Side-chain replacements in a minibinder against a CdiI immunity protein domain

The target is a CdiI immunity protein domain-containing protein from Alphaproteobacteria.

Target sequence: MKLYRDEHNDPRAEAEGDLAILAAYLESDVQEDKEAAIELLQFLERKHGERIGNAYSITFDDKYVSIEPLHDAEGVQKIGRNIFFQAVEAWIVFISD

Starting binder: QESAKEKLKRLSKEYHKAYLLLRDLRDFATPDDAEIIRTILSYMSKFRKFQRGYQTADDEDEKEKAFEEMEKLVEKIVEELEKLIESIKQ

Here is the predicted structure of the unmutated complex.
């Protein structure tokens, strides 16, 4: 996953394949909100929770993180918990710089 | 009849569309537009705080107030974006 700031200093994420929705989620629904990102890690640890964001809805269970586009429920994708943890932790470090 | 969850999704989508529009418009802005842009960014920051506050609040009055603030902020953001568009057209 590639993290960078654009010409307006807005944080961006790029990834391919199964990680593309995760990159889009971080960029659209977390952005610079560190408290929101920390809360996602709490939901992950508890294996329970839901948040409605700007472009996606996200839910947590004991195996997966499910990311669903608000405009297309059939677009839901499941992300492994360890992959999600690593991505969010990297994002928190990135937006804290 | 729109549920609270559906209304939250609708307002969140409206905010996101405004965010993407601002990001596109900034490529055409001049230094004369800096105050309008700063104002929009301030409203957007407040919207996100109320959006998260709505979902974490335990008290129904706090939830309703957050929802009202989110609606007001989306309207203000759209109004300022219209001003920015007019300024860029000049």
């Amino acid at each position: 996953m590639k993290l960078y700031r654009d010409e307006h200093n807005d944080p961006r994420a790029e990834a391919e394949g199964d990680l593309a929705i995760l990159a889009a989620y971080l960029e659209s629904d977390v952005q610079e909100d560190k408290e929101a990102a920390i809360e996602l890690l709490q939901f992950l640890e508890r294996k329970h929770g839901e948040r409605i964001g700007n472009a996606y809805s996200i839910t947590f269970d004991d195996k997966y993180v499910s990311i669903e586009p608000l405009h297309d429920a059939e677009g839901v994708q499941k992300i492994g918990r360890n992959i999600f943890f690593q991505a969010v932790e990297a994002w928190i470090v990135f937006i804290s710089d | 009849q729109e549920s609270a969850k559906e209304k939250l999704k609708r307002l969140s989508k409206e905010y996101h569309k405004a965010y993407l529009l601002l990001r596109d418009l900034r490529d055409f802005a001049t230094p004369d537009d800096a105050e309008i842009i700063r104002t929009i960014l301030s409203y957007m920051s407040k919207f996100r705080k109320f959006q998260r506050g709505y979902q974490t609040a335990d008290d129904e009055d706090e939830k309703e107030k957050a929802f009202e603030e989110m609606e007001k902020l989306v309207e203000k953001i759209v109004e300022e974006l219209e001003k920015l568009i007019e300024s860029i057209k000049q």

All structures and binding effects here are computed rather than measured, and they may be mistaken.

1. The Q55→M + T56→A double mutation is predicted to compromise affinity for the target. In the binder's second helix, Q55 lies against target I52 and hydrogen-bonds to its backbone, while T56 only grazes target E39. Methionine cannot donate that bond, a possible cause, but the variant has no reliably modelled pose and the two replacements share the result. The starting design remains the baseline.

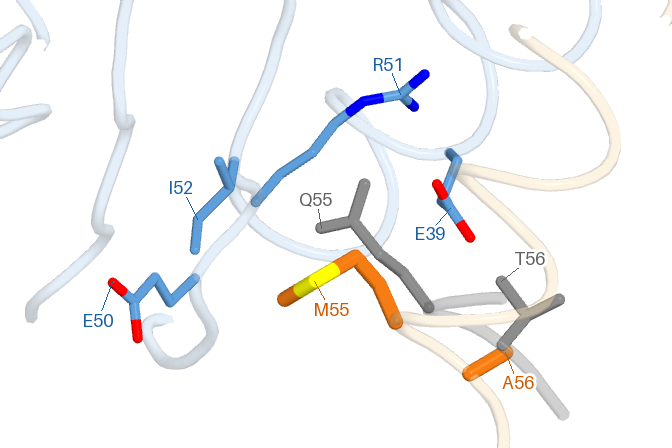
Q55→M + T56→A near target E39, R51 and I52, with old side chains in gray, new ones in orange and target residues in blue. Only one of the repeated predictions is pictured each time, with dashes for its possible hydrogen bonds; the text follows the consensus of the predictions, so the two can differ.

2. Y19→R + R23→E appears detrimental to predicted binding. On the binder's first helix, Y19 rests on target Q31, and R23 forms a salt bridge with target E27 despite lying close to target R12. The variant cannot be placed with confidence. Losing the aromatic ring or setting an acid beside E27 could each be responsible, and neither replacement is kept.

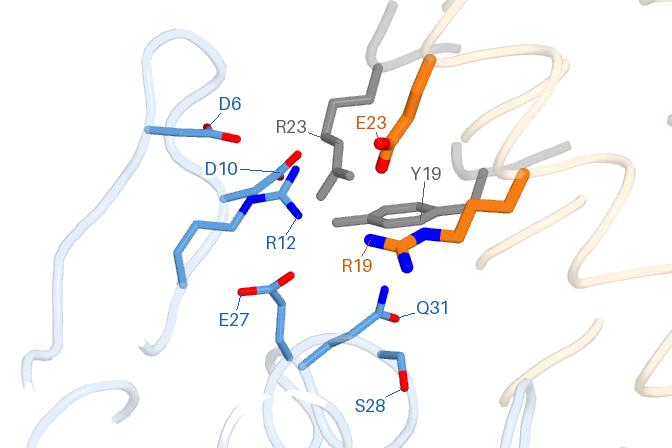
Y19→R + R23→E with target R12, E27, S28 and Q31.

3. Should the binder carry K5→V, its affinity is expected to hold roughly steady. K5, early in the first helix, pairs with target E50 and leans on target I52. Valine gives up the charge pair and only brushes I52, which suggests that these contacts contribute little. The baseline retains lysine.

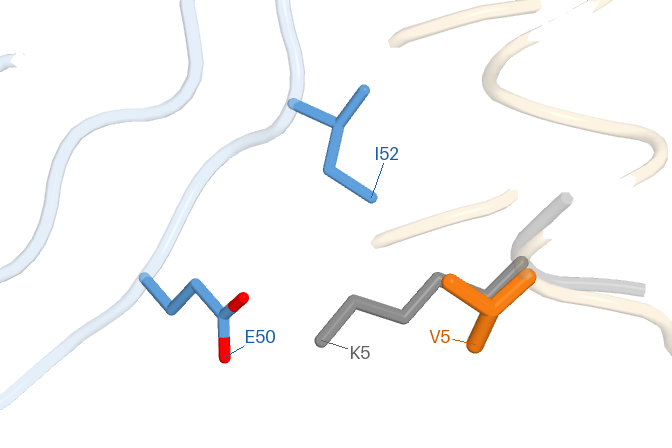
K5→V beside target E50 and I52.

4. Adding T56→N to the binder should make binding tighter in the model. Where threonine scarcely reaches target E39, asparagine hydrogen-bonds to both E39, on a target helix, and R51, on a target strand. An amide can donate to an acid and accept from an arginine, which plausibly explains the fit. Binder R52 also gains contact with E39, and binder Q55 with R51. This becomes the baseline.

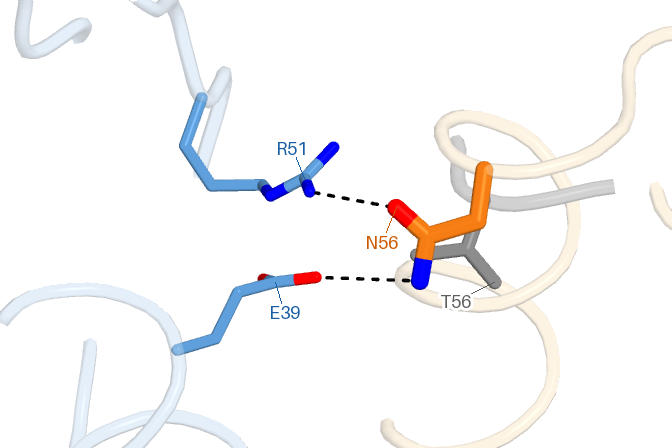
T56→N with target E39 and R51.

5. On the matter of R52→K, predicted binding suffers. The binder's arginine, in the second helix, forms salt bridges with target D33 and E35 and lies against E35 and E39. Lysine keeps only the bridge to D33, and binder N56 loses its bond to E39. The broad guanidinium group seems to span this acidic patch better than an amine can, and arginine stays.

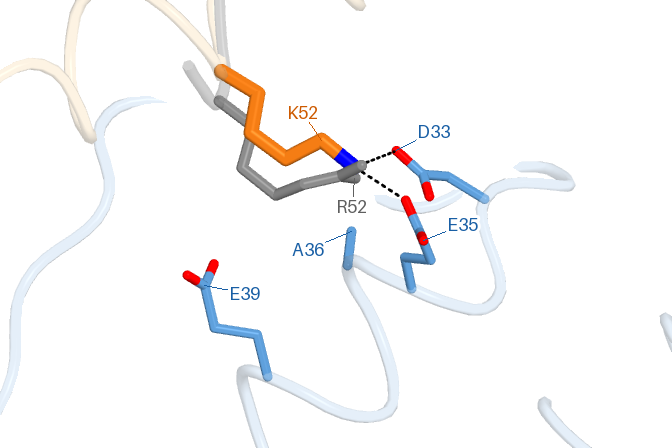
R52→K facing target D33, E35, A36 and E39.

6. The D27→G mutation is predicted to leave affinity about the same. D27, on the binder's first helix, hydrogen-bonds to target H8 but sits near the like charge of target E7. Glycine makes no lasting contact, so the lost bond and the relieved repulsion may cancel. The baseline is unchanged.

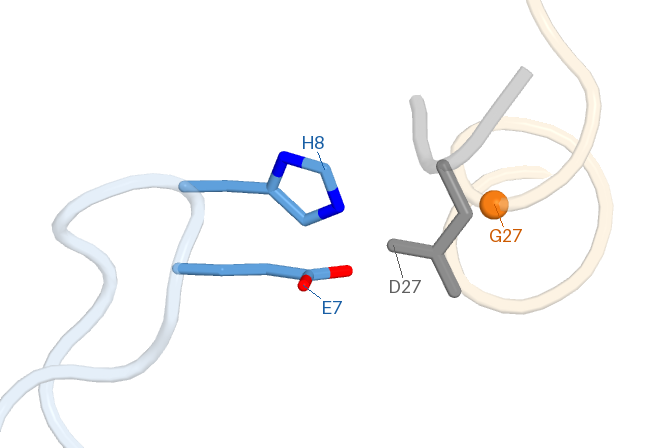
D27→G near target E7 and H8.

7. N56→K appears detrimental to binding in the prediction. Lysine lies against target E39 without forming a salt bridge, and the asparagine's hydrogen bonds to E39 and target R51 disappear. A positive charge might seem suited to E39, but it cannot accept a bond from R51 and may be repelled by it. Asparagine is retained.

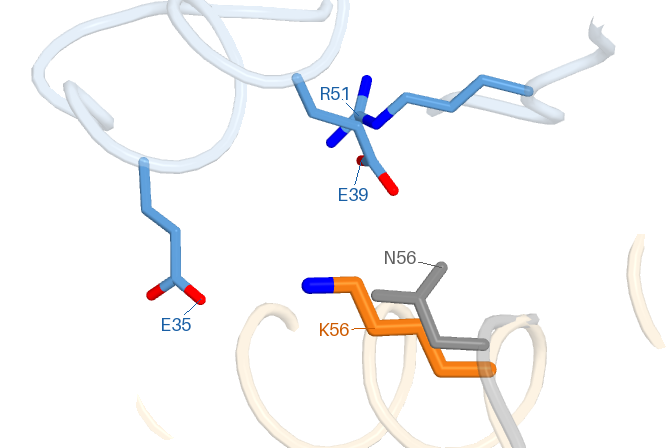
N56→K among target E35, E39 and R51.

8. Should the binder carry E2→L + R26→K, its affinity is expected to rise. Position 2, in a loop at the binder's beginning, has no persistent target contact before or after. In the first helix, K26 reproduces the arginine's contact with target H8 and salt bridge with target D10. The contacts therefore do not explain the gain, and neither replacement can be credited alone. Both enter the baseline.

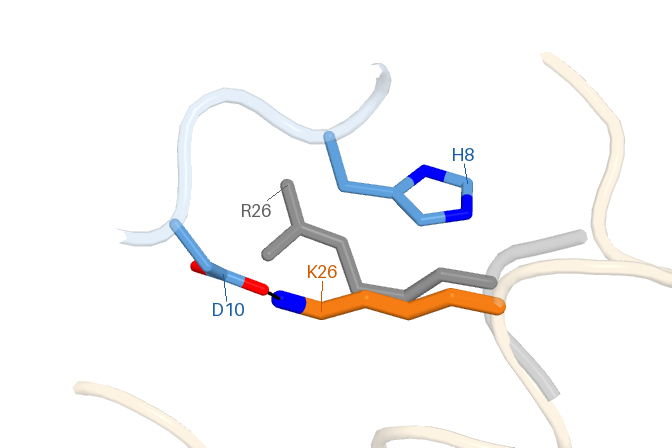
R26→K with target H8 and D10.

9. Adding L8→Y + Y19→F should make modelled binding weaker. In the binder's first helix, Y8 keeps the leucine's contact with target I52 and adds a hydrogen bond to its backbone, while F19 still rests on target Q31. However, binder Q55 no longer lies against I52, and binder K13 loses its packing against target L70. The bulkier Y8 may displace its neighbours, though the missing hydroxyl at 19 could also matter. The pair is set aside.

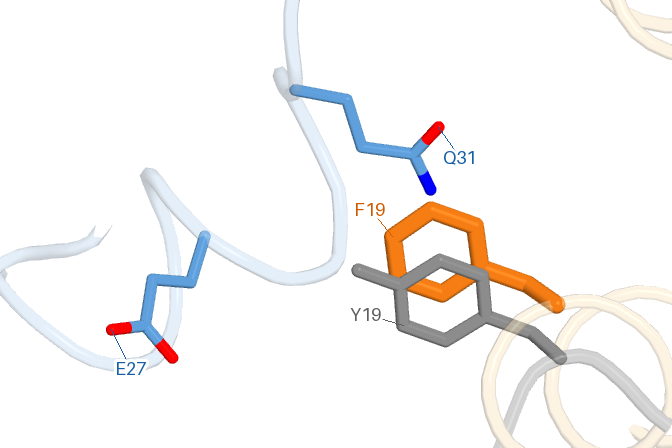
Y19→F beside target E27 and Q31.

10. On the matter of L8→N, predicted binding suffers severely. The binder's leucine makes a hydrophobic contact with target I52, and with asparagine no dependable pose emerges. A short, polar amide is presumably a poor partner for that aliphatic side chain. Leucine stays.

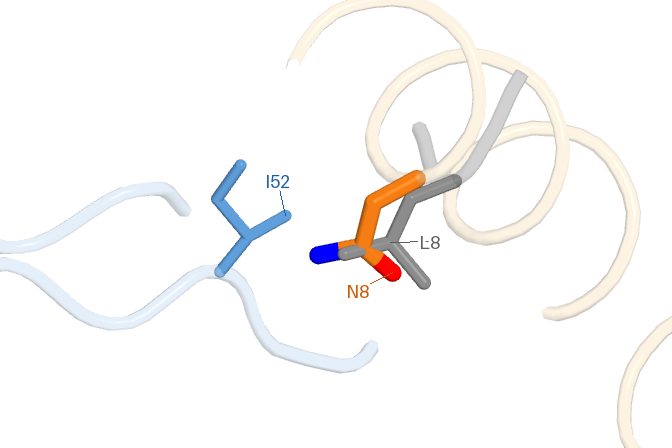
L8→N opposite target I52.

11. The K13→M mutation is predicted to boost affinity for the target. K13, in the binder's first helix, touches target L70 and hydrogen-bonds to its backbone. Methionine forfeits the bond but settles against both L70 and H71 in that target loop. A flexible nonpolar chain apparently suits this surface better than a charged one, and M13 joins the baseline.

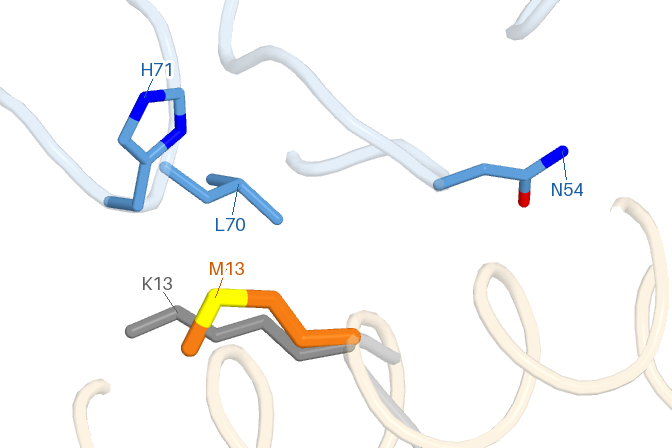
K13→M with target N54, L70 and H71.

12. H16→N appears largely inconsequential for predicted binding. The histidine, midway along the binder's first helix, contacts target S28, N54 and A55, whereas the smaller asparagine reaches only N54. Binder R48 gains a hydrogen bond to N54, which may offset the loss. The baseline keeps histidine.

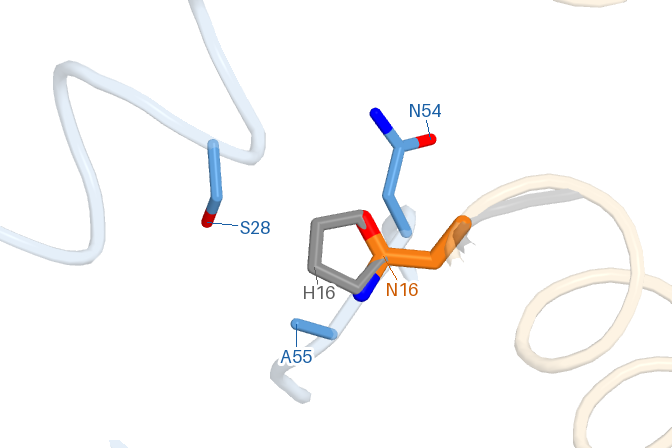
H16→N among target S28, N54 and A55.

13. Should the binder carry K9→R + K26→F, its affinity is expected to fall sharply. In the first helix, K9 lies against target I52 and L70, and K26 touches target H8 and pairs with target D10. The variant yields no trustworthy pose. Phenylalanine cannot form the salt bridge, and arginine may fit poorly against the hydrophobic residues, but these possibilities cannot be separated. Both lysines remain.

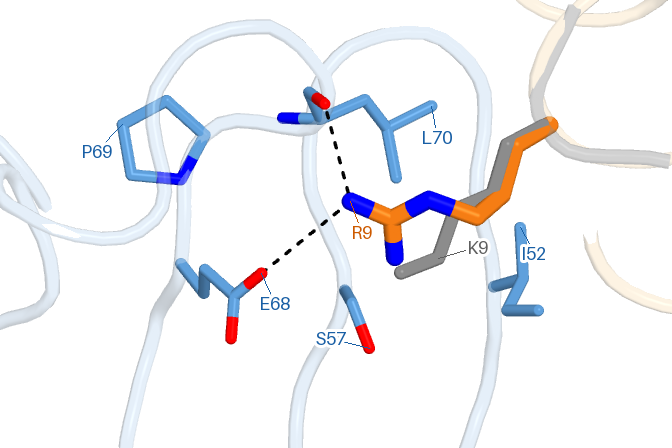
K9→R near target I52, S57, E68 and L70.

14. Adding Y19→W to the binder should make binding tighter, as computed. Tyrosine rests on target Q31 alone, while tryptophan also covers target S28 and hydrogen-bonds to Q31. The larger ring, with its NH donor, seems well matched to this polar junction of helix and loop. W19 is carried forward.

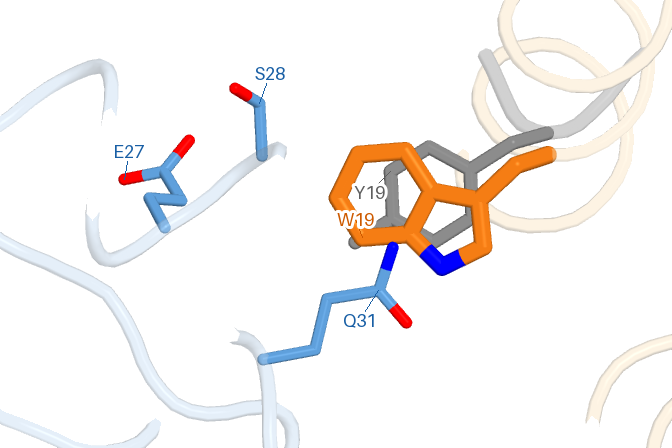
Y19→W with target E27, S28 and Q31.

15. On the matter of N56→A, predicted binding suffers. In this baseline, binder N56 hydrogen-bonds to target R51, and alanine has no stable contact. Binder R52 also loses its packing against target E35, and binder R48 trades a bond to the backbone of target D29 for one to target Q31. Since threonine, lysine and alanine each fare worse than asparagine, the amide's bonding seems to be what counts. N56 stays.

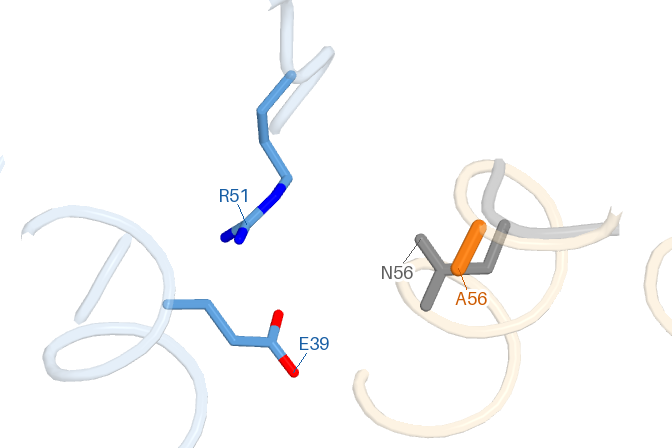
N56→A facing target E39 and R51.

16. The R48→M mutation is predicted to boost affinity. R48, in the binder's second helix, hydrogen-bonds to the backbone of target D29 and V30 and forms a salt bridge with target D33. Methionine exchanges these for packing against V30 and Q31. Binder H16 loses touch with target S28, but binder S12, Y15 and Q51 gain contacts with target N54, Q31 and G53, respectively. Methionine may avoid the cost of desolvating a charge and let the helices seat better. It is kept.

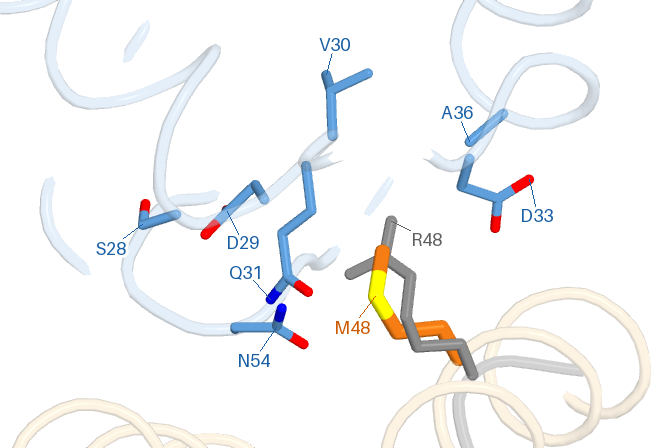
R48→M near target D29, V30, Q31 and D33.

The best design carries E2→L + K13→M + Y19→W + R26→K + R48→M + T56→N. Its predicted binding is far better than that of the start, and its interface is modelled with confidence.

Final binder: QLSAKEKLKRLSMEYHKAWLLLRDLKDFATPDDAEIIRTILSYMSKFMKFQRGYQNADDEDEKEKAFEEMEKLVEKIVEELEKLIESIKQ

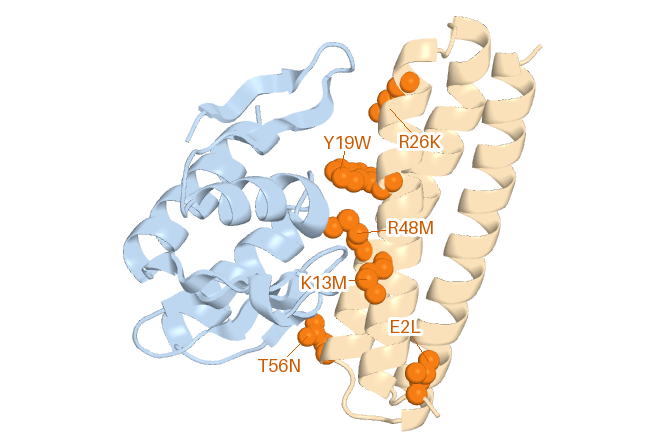
The final complex, with the target in pale blue, the binder in pale orange and the side chains that differ from the start as orange spheres.

The predictions favor a binder that offers nonpolar side chains to selected patches of this acidic target: leucine at 8 against target I52, methionine at 13 against target L70 and H71, and methionine at 48 against target V30 and Q31. At binder position 19 they favor tryptophan, covering target E27, S28 and Q31.

Among polar groups, they favor arginine at binder position 52 for target D33 and E35, and asparagine at 56 to link target E39 and R51. Binder K9, R23, K26 and Q55 are sensible to preserve, although they are changed only in pairs and their individual worth is uncertain. Binder positions 5, 16 and 27 tolerate the smaller residues tried.

The predictions argue most strongly against asparagine at 8 and the combination K9→R + K26→F, and also against lysine at 52 and lysine or alanine at 56. Charge alone is a poor guide here, since giving up the positive charges at 13 and 48 improves modelled binding, while adding one at 56 weakens it.